Designing a minibinder against the 4'-phosphopantetheinyl transferase Sfp

A phenylalanine closed the target chain, ending a strand rich in aromatic and branched side chains. That strand ran through the binding site on Sfp, a 4'-phosphopantetheinyl transferase from Robinsoniella. All structures and binding outcomes here were predicted by a model, and none was measured.

Target sequence: MNTLNFYDVFVYICKGTDPSLRNRRLQKCARHFAGLYGDEINCYTEKYGNYGKPYFSENRGVHYSISHSGDYWMCAFHKEPIGFDIQEHKAIDFINIAKHWYHPQEYETVLEKGANQFYDIWCAKESYLKYIGMGLRQPMKDFSVIEENKLKNRILDTELVNISRKPGYSLCICAEKIINIYFLVYF

Starting binder, 67 residues: MLTEEEEFAVEAAELILGEVDKEEVVKAFRKAKEKYDDLVLLMEVSVEDLPNGKEFLIGDKELRKLR

Computed backbone of the complex, before any changes:
């Protein structure tokens, strides 16, 4: 029997990205997450930080990051700040985008490895930027999630966890500390 | 024949794990659905052991790993 850890992440997966379902999904997922730790309340109040990042104002250790792409709506939950990104791969001029928006070391690996690398870097950078969303905006070109031609496991004081497995999708989670990740389907 | 929910459970497992044994995913999903209606836990994974998750069930802290 696994014991829940303070640093565990819970990722909820829903089919379809209909915006009208967002708030119901978010409330149900938040109540489930908080309930696992004995901290659930009836309704969470969303507010927005200075740079547009949503958060629950009750300050009860329920942090989340929503991302949707393709046919998937997903929300990652953690007891501390978290960033999460999912991105369906699309036919775009990713080489030119990486040239202009990515750190030079990242761009070089995109030239070598192609679209999969581009999107894995995208999701890693987006997850980190979402994690720091209560801080200053940081240009993508000013930092790298690549070292020695590989995605980093850490950037500054955070962990980066690449969970990309299905061809055509990239996924990444960012938080200060992550021990276990739980994946749940919500119908 | 798979229900729509069973099909999505397989799709979600494929998203997270890449290649899966579909029959095993459906079997695990059906067992979990005996206890829960609209929220099913697919897997747990240690960051160090991706994709080596654990099986577990929702709401009773029993976990179900798929792979």
């Amino acid at each position: 029997m696994n014991t829940l850890n303070f640093y565990d992440v819970f990722v909820y997966i829903c089919k379809g990205t209909d915006p009208s379902l967002r708030n119901r999904r978010l409330q149900k997922c938040a109540r489930h997450f908080a309930g696992l730790y004995g901290d659930e309340i009836n309704c969470y109040t969303e507010k927005y930080g200075n740079y547009g990042k949503p958060y629950f104002s009750e300050n009860r250790g329920v942090h989340y990051s929503i991302s949707h792409s393709g046919d998937y709506w997903m929300c990652a939950f953690h007891k501390e700040p978290i960033g999460f990104d999912i991105q369906e791969h699309k036919a775009i001029d990713f080489i030119n985008i990486a040239k202009h928006w990515y750190h030079p070391q990242e761009y070089e690996t995109v030239l070598e490895k192609g679209a999969n690398q581009f999107y894995d870097i995208w999701c890693a950078k987006e997850s980190y930027l979402k994690y720091i969303g209560m801080g200053l905006r940081q240009p993508m070109k000013d930092f790298s999630v690549i070292e020695e031609n590989k995605l980093k496991n850490r950037i500054l004081d955070t962990e980066l966890v690449n969970i990309s497995r299905k061809p055509g999708y990239s996924l990444c989670i960012c938080a200060e500390k992550i021990i276990n990740i739980y994946f749940l389907v919500y119908f | 024949m798979l229900t729509e929910e069973e099909e999505f459970a397989v799709e979600a497992a494929e998203l997270i794990l890449g290649e899966v044994d579909k029959e095993e995913v459906v079997k695990a999903f059906r067992k979990a659905k005996e206890k829960y209606d609209d929220l099913v836990l697919l897997m747990e994974v240690s960051v160090e052991d991706l994709p080596n998750g654990k099986e577990f069930l929702i709401g009773d802290k029993e976990l179900r790993k798929l792979r």

The binder's strand paired with the target's last strand through backbone hydrogen bonds, while its first helix lay across target Ile13, Tyr72 and the terminal Phe187. Each candidate was made from the best design so far, called the reference, and compared with it. Edits were carried forward only when a candidate became the reference.

With Glu44Arg + Val47Ala + Phe56Trp, the binder was predicted to hold the target about as firmly. In the third helix, Ala47 lost target Val161 and Ile181 but kept its backbone bond to Ile179. On the strand, Arg44 gave up a hydrogen bond to target Tyr182, while loop residue Trp56 reached target Phe183. Gains and losses may have cancelled.

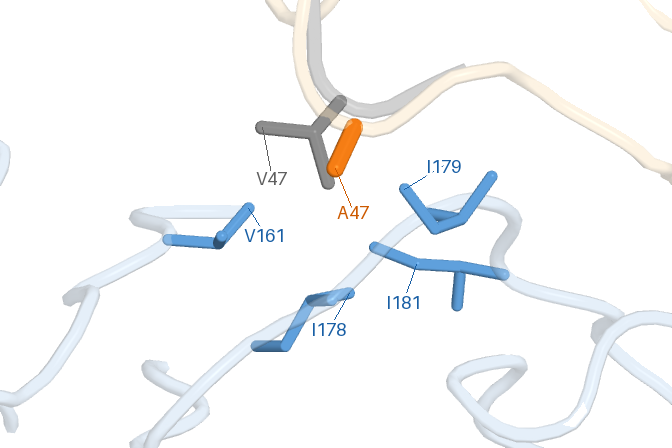
Val47Ala, with the old side chain gray, the new one orange, and target Val161, Ile178, Ile179 and Ile181 blue. The close-ups each come from a single predicted structure, whose polar contacts are dashed; the text counts only contacts that most of the models share.

The binder bearing Glu14Lys + Leu41Met + Met43Ile was expected to stick about as well as the reference. Strand position 41 traded target Tyr182 and Leu184 for Val185, and Ile43 kept the backbone bond to target Phe183, suggesting that these positions tolerated other hydrophobic residues. Helix position 14 still only grazed target Lys166.

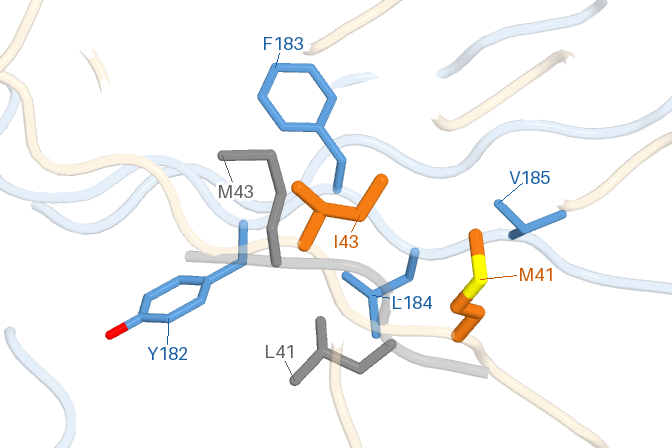
Leu41Met and Met43Ile beside target Tyr182, Phe183, Leu184 and Val185.

Once Leu15Phe + Leu39Arg was introduced, predicted binding became far weaker. In the first helix, Leu15 had filled a target pocket lined by Tyr72, Met74, Ile86, Lys166, Tyr169 and Leu171, and phenylalanine kept all but Leu171. On the strand, Arg39 lost target Tyr12 and Leu184. Either a bulky ring in the pocket or a charge on a largely nonpolar patch could have been responsible.

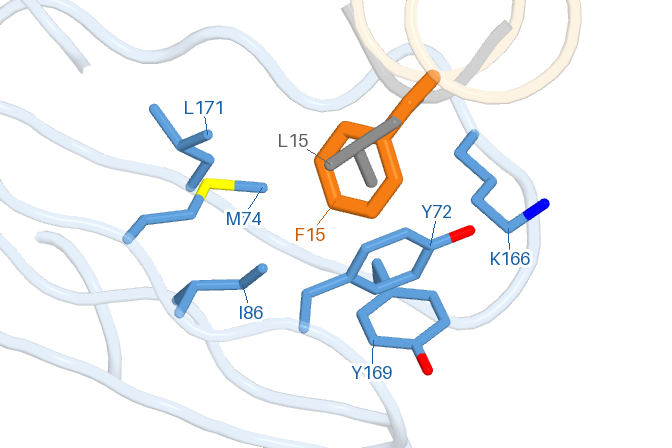
Leu15Phe among target Tyr72, Met74, Ile86, Lys166, Tyr169 and Leu171.

Where Leu17Met + Val45Ile + Ile58Leu was made, computed affinity climbed, and this candidate became the reference. Strand residue Ile45 kept its backbone bond to target Ile181, and its longer side chain now met target Ile163 and Phe183. Met17 only brushed target Arg165 and Leu58 made no lasting contact, so fuller packing at 45 was a plausible cause, though not an isolated one.

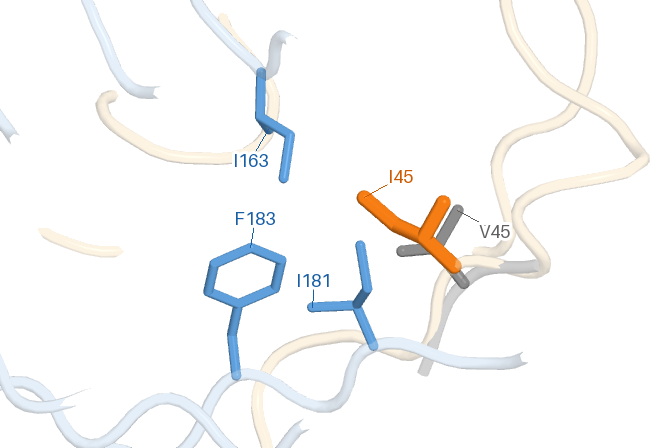
Val45Ile with target Ile163, Ile181 and Phe183.

The candidate Glu14Val + Leu15Gly + Ile16Val was modelled as far looser than the reference. Glycine left the pocket around target Tyr72 and Tyr169 nearly empty, and it also tends to destabilize helices. Binder Val16 still rested on target Ile13 and Phe183, and position 14 had little contact to lose, which pointed toward the missing leucine.

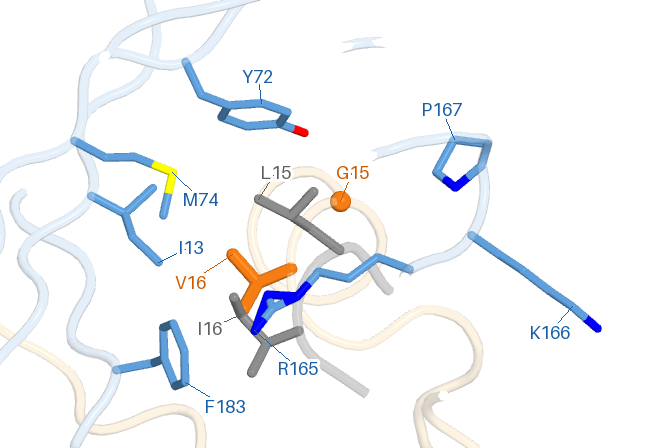
Leu15Gly and Ile16Val near target Ile13, Tyr72, Met74, Lys166 and Phe183.

Per the model, Glu5Ser + Gly18Pro + Leu42Tyr greatly impaired recognition of the target. In mid-strand, Tyr42 lost the backbone bond to target Phe183 and the contact with Val185, touching Leu184 instead. Binder Ser5 still met target Phe187, and loop residue Pro18 leaned on target Arg165 and Lys166. The large ring may have disturbed strand pairing, although proline could also have strained the loop.

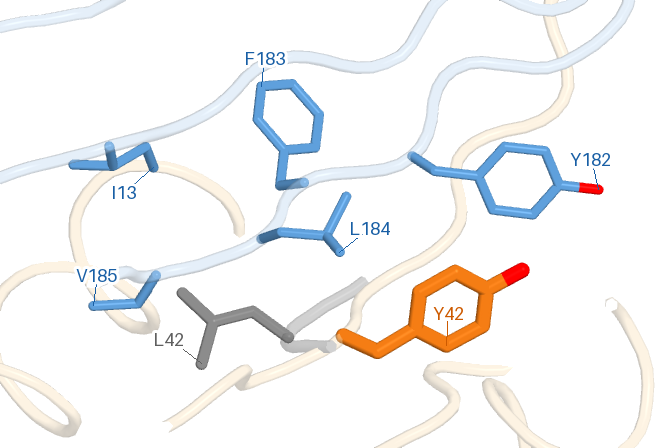
Leu42Tyr with target Ile13, Tyr182, Phe183, Leu184 and Val185.

With Ala12Val + Val40Lys, the binder was predicted to hold the target less firmly. On the strand, Lys40 kept its backbone bond to target Val185 but lost valine's contact with Phe187. In the first helix, Val12 added target Val185, while nearby Leu15 withdrew from target Met74 and Ile86. The larger residue at 12 may have propped the helix away.

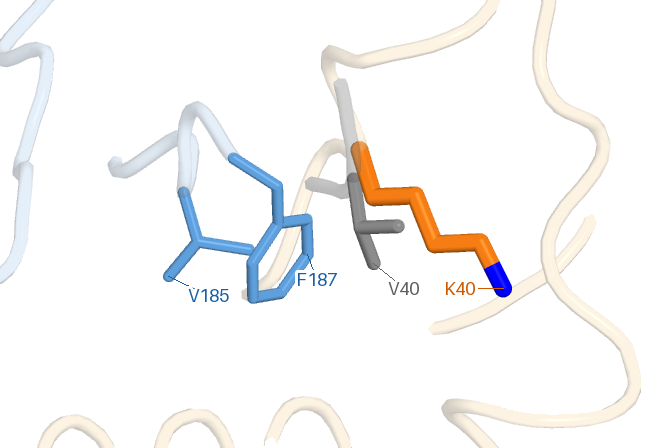
Val40Lys beside target Val185 and Phe187.

The binder bearing Asp38Asn + Arg64Val was expected to stick about as well as the reference. In the loop before the strand, neutral Asn38 lost the salt bridge to target Lys28 but kept the contact with Tyr186 and the backbone bond to Phe187. Binder Val64 merely skimmed target Leu36. The salt bridge therefore seemed dispensable.

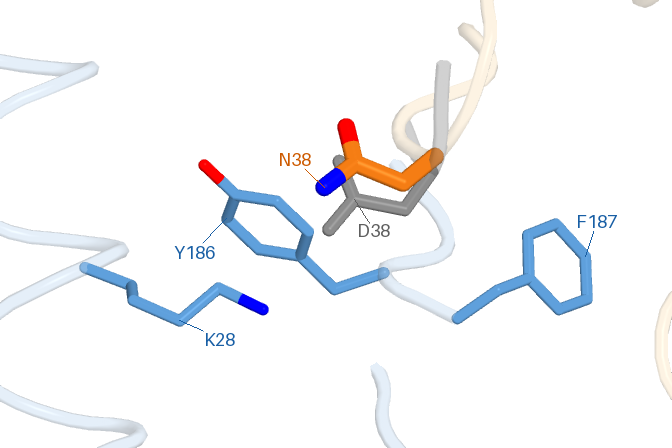
Asp38Asn with target Lys28, Tyr186 and Phe187.

Once Leu15Val + Glu44Gln was introduced, the design became a weaker binder in the model. Val15 still touched target Tyr72, Tyr169 and Leu171 but no longer reached Met74, Ile86 or Lys166. Binder Gln44 moved its hydrogen bond from target Tyr182 to Asn180. Valine, shorter and less suited to a helix, probably served the pocket less well.

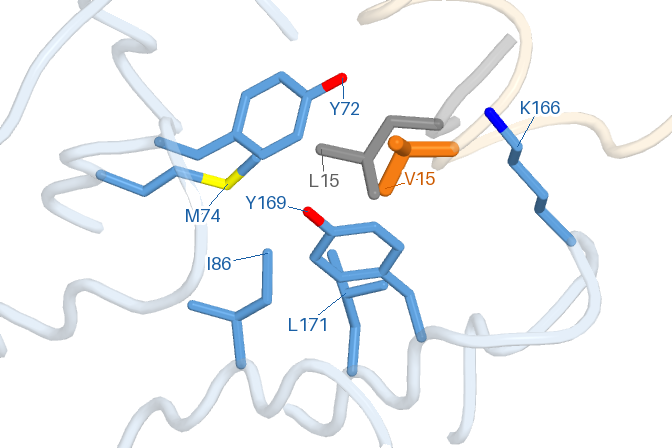
Leu15Val among target Tyr72, Met74, Ile86, Lys166, Tyr169 and Leu171.

Where Glu11Arg + Leu42Lys was made, computed affinity fell. In the first helix, Arg11 exchanged a salt bridge with target Lys15 for one with Asp71, leaving like charges close together at Lys15. Binder Lys42 lost its hold on the target strand, backbone bond included, and the binder shifted position. Either the reversed charge or the broken pairing could have explained the decline.

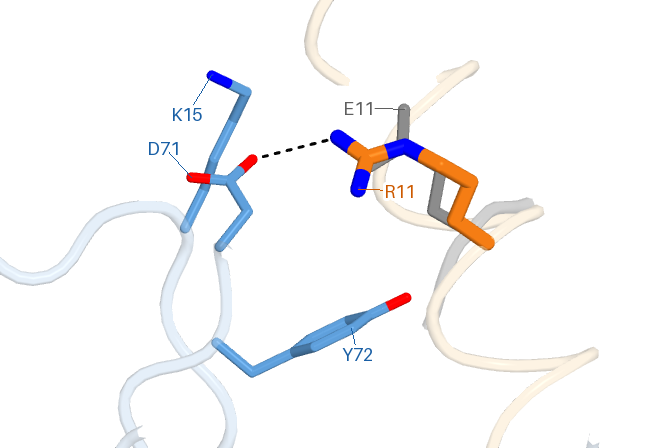
Glu11Arg near target Lys15, Asp71 and Tyr72.

The candidate Phe8Tyr + Leu66His was modelled as looser than the reference. In the first helix, Tyr8 gained hydrogen bonds to the target backbone from Ile13 to Lys15 but lost packing against Ile13 and Tyr72. Near the binder's end, His66 gave up faint contacts, including target Phe10 and Leu36. The new hydroxyl may not have repaid the cost of burying it.

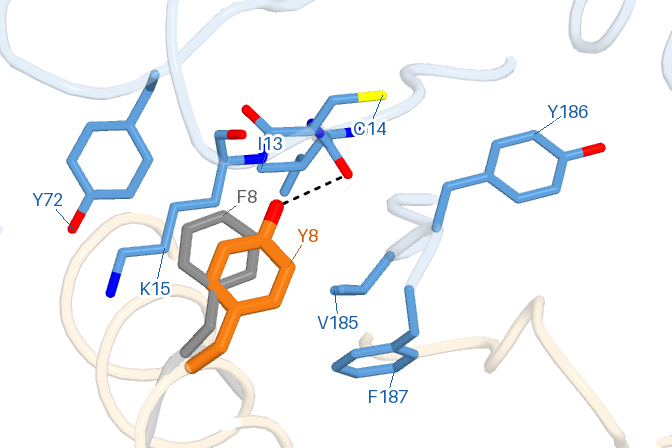
Phe8Tyr with target Ile13, Cys14, Lys15, Tyr72, Val185 and Phe187.

Per the model, Glu5Gln + Leu39Gln + Leu50Met impaired recognition. Binder Leu39 had nestled among target Tyr12, His32, Leu184 and Tyr186, whereas glutamine held none of them, and the binder moved on the target. Gln5 kept target Phe187, and position 50 lost only glancing contacts. As with arginine earlier, a polar residue at 39 appeared ill suited to this aromatic patch.

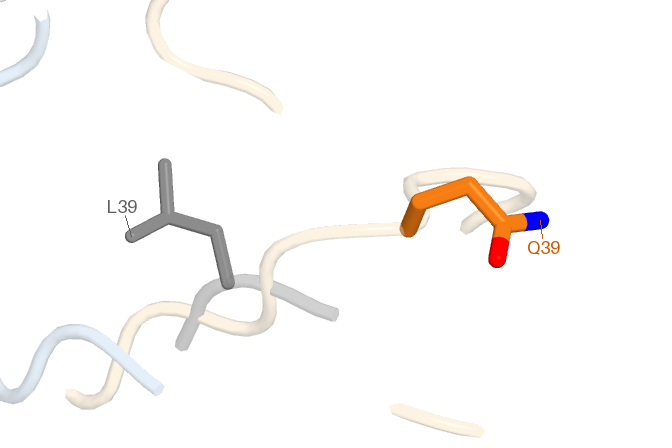
Leu39Gln, with the old binder laid onto the new pose and no target residue near enough to draw.

With Glu11Ala + Pro51Lys + Asp60Glu, the binder was predicted to hold the target more firmly, and it became the reference. Ala11 gave up the salt bridge to target Lys15 but also removed a negative charge from beside target Asp71. In the third helix, Lys51 newly reached target Asn153, while Glu60 stayed off the interface. Relieved repulsion or the new contact may have helped.

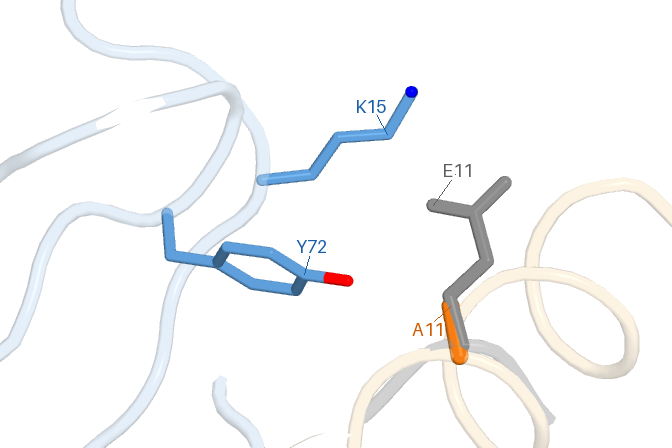
Glu11Ala beside target Lys15 and Tyr72.

The binder bearing Ala12Gly + Ser46Val was expected to stick far worse than the reference. The model could not place it reliably, so no new contacts could explain the result. Binder Ala12 had sat against target Ile13, and glycine may have removed that support and loosened the helix. Strand residue Ser46 had only grazed target Ile179 and Asn180, but its edit could not be ruled out.

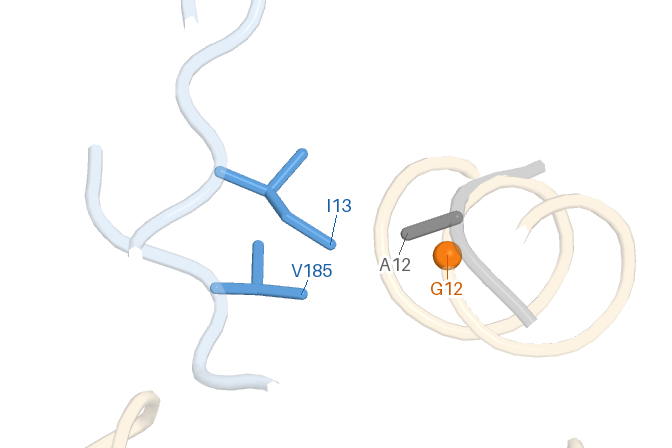
Ala12Gly with target Ile13 and Val185.

Once Ala11Glu + Ser46Pro + Phe56Tyr was introduced, predicted binding became weaker. Glu11 recovered both the salt bridge to target Lys15 and the unfavorable closeness to Asp71, and loop position 56 lost target Arg165. Pro46 touched the target as lightly as serine had, but proline fits poorly in strands and may have strained this one.

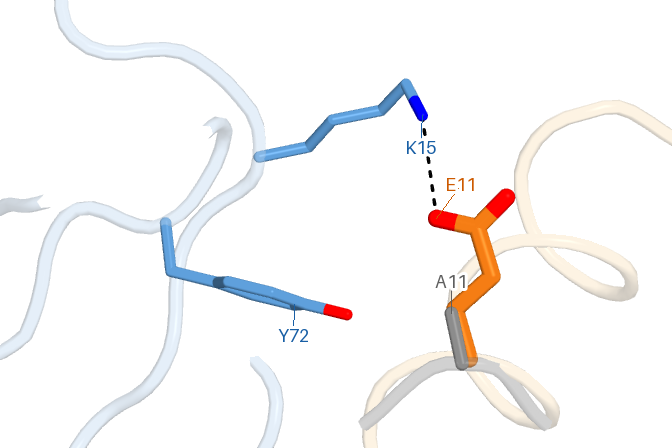
Ala11Glu beside target Lys15 and Tyr72.

Where Lys35Glu + Val47Leu was made, computed affinity was roughly preserved. Leu47 kept valine's contacts and added target Glu159, while position 35, in the second helix, remained clear of the target. Together with the earlier alanine, this suggested that size at 47 mattered little while the backbone bond to target Ile179 held.

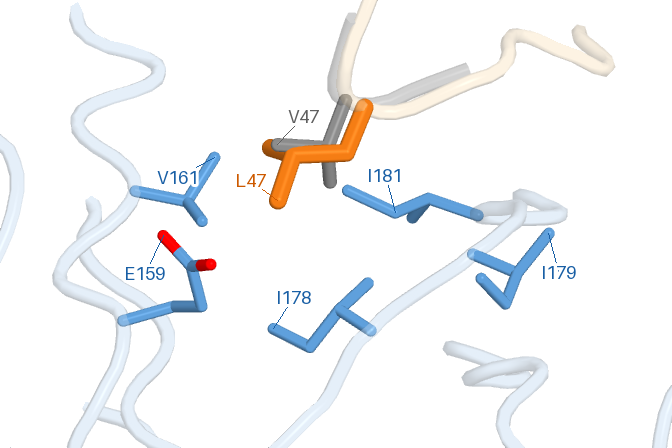
Val47Leu with target Glu159, Val161, Ile178, Ile179 and Ile181.

The candidate Ala11Glu + Arg64Lys was modelled as tighter and became the reference. Glu11 again paired with target Lys15, this time without lying close to Asp71. Loop residue Lys64 only brushed target Leu4 and Leu36, but binder Leu63 gained target Phe10 and binder Phe29 gained target Val185, while Leu15 and Leu39 shed some packing. Since both removing and restoring Glu11 had accompanied gains, its value probably depended on the surrounding edits.

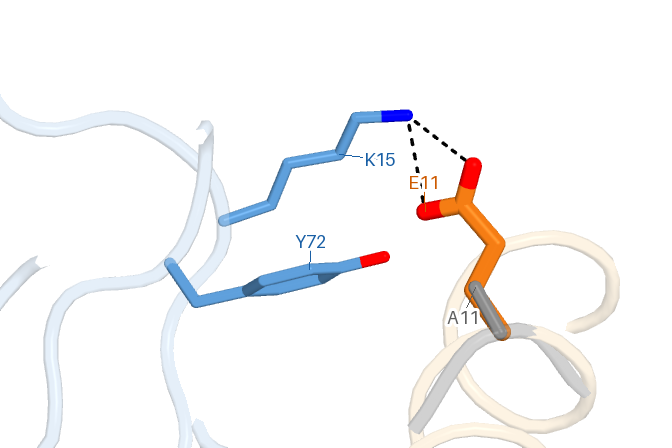
Ala11Glu with target Lys15 and Tyr72.

That candidate was the best overall, with a confidently modelled interface and far better predicted binding than the start. It differed from the start by Leu17Met + Val45Ile + Pro51Lys + Ile58Leu + Asp60Glu + Arg64Lys.

Final binder: MLTEEEEFAVEAAELIMGEVDKEEVVKAFRKAKEKYDDLVLLMEISVEDLKNGKEFLLGEKELKKLR

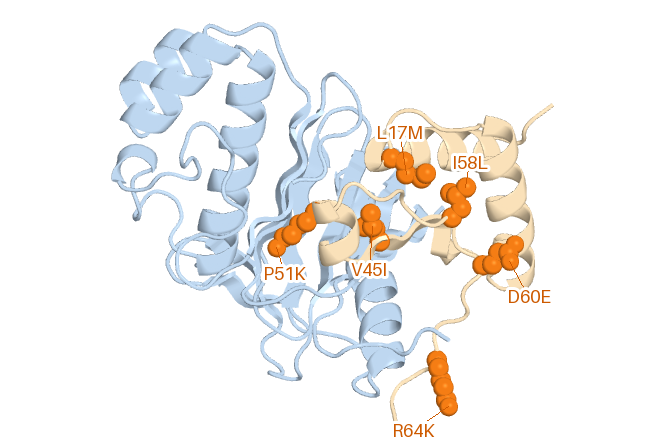
The final complex, with the target pale blue, the binder pale orange and the side chains that differ from the start as orange spheres.

The predictions favored a binder whose backbone, from positions 38 to 47, paired with the target from Phe187 back to Ile179, supported by closely fitting nonpolar side chains. In the binder's first helix these were Phe8 against target Ile13 and Phe187, a small Ala12 on Ile13, and Leu15 in the pocket by Tyr72 and Tyr169. On the binder's strand they were Leu39 by target Tyr12 and Tyr186, along with Val40, Leu42 and possibly Ile45. Binder positions 41, 43 and 47 accepted other hydrophobic residues, 38 did not appear to need its charge, and glutamate at 11 seemed best when it reached target Lys15 while clearing Asp71.

Because edits always came in groups, each preference remained an inference. The predictions disfavored candidates with a smaller or bulkier residue at binder position 15, glycine or valine at 12, tyrosine at 8, polar or charged residues at 39, 40 or 42, and valine or proline at 46.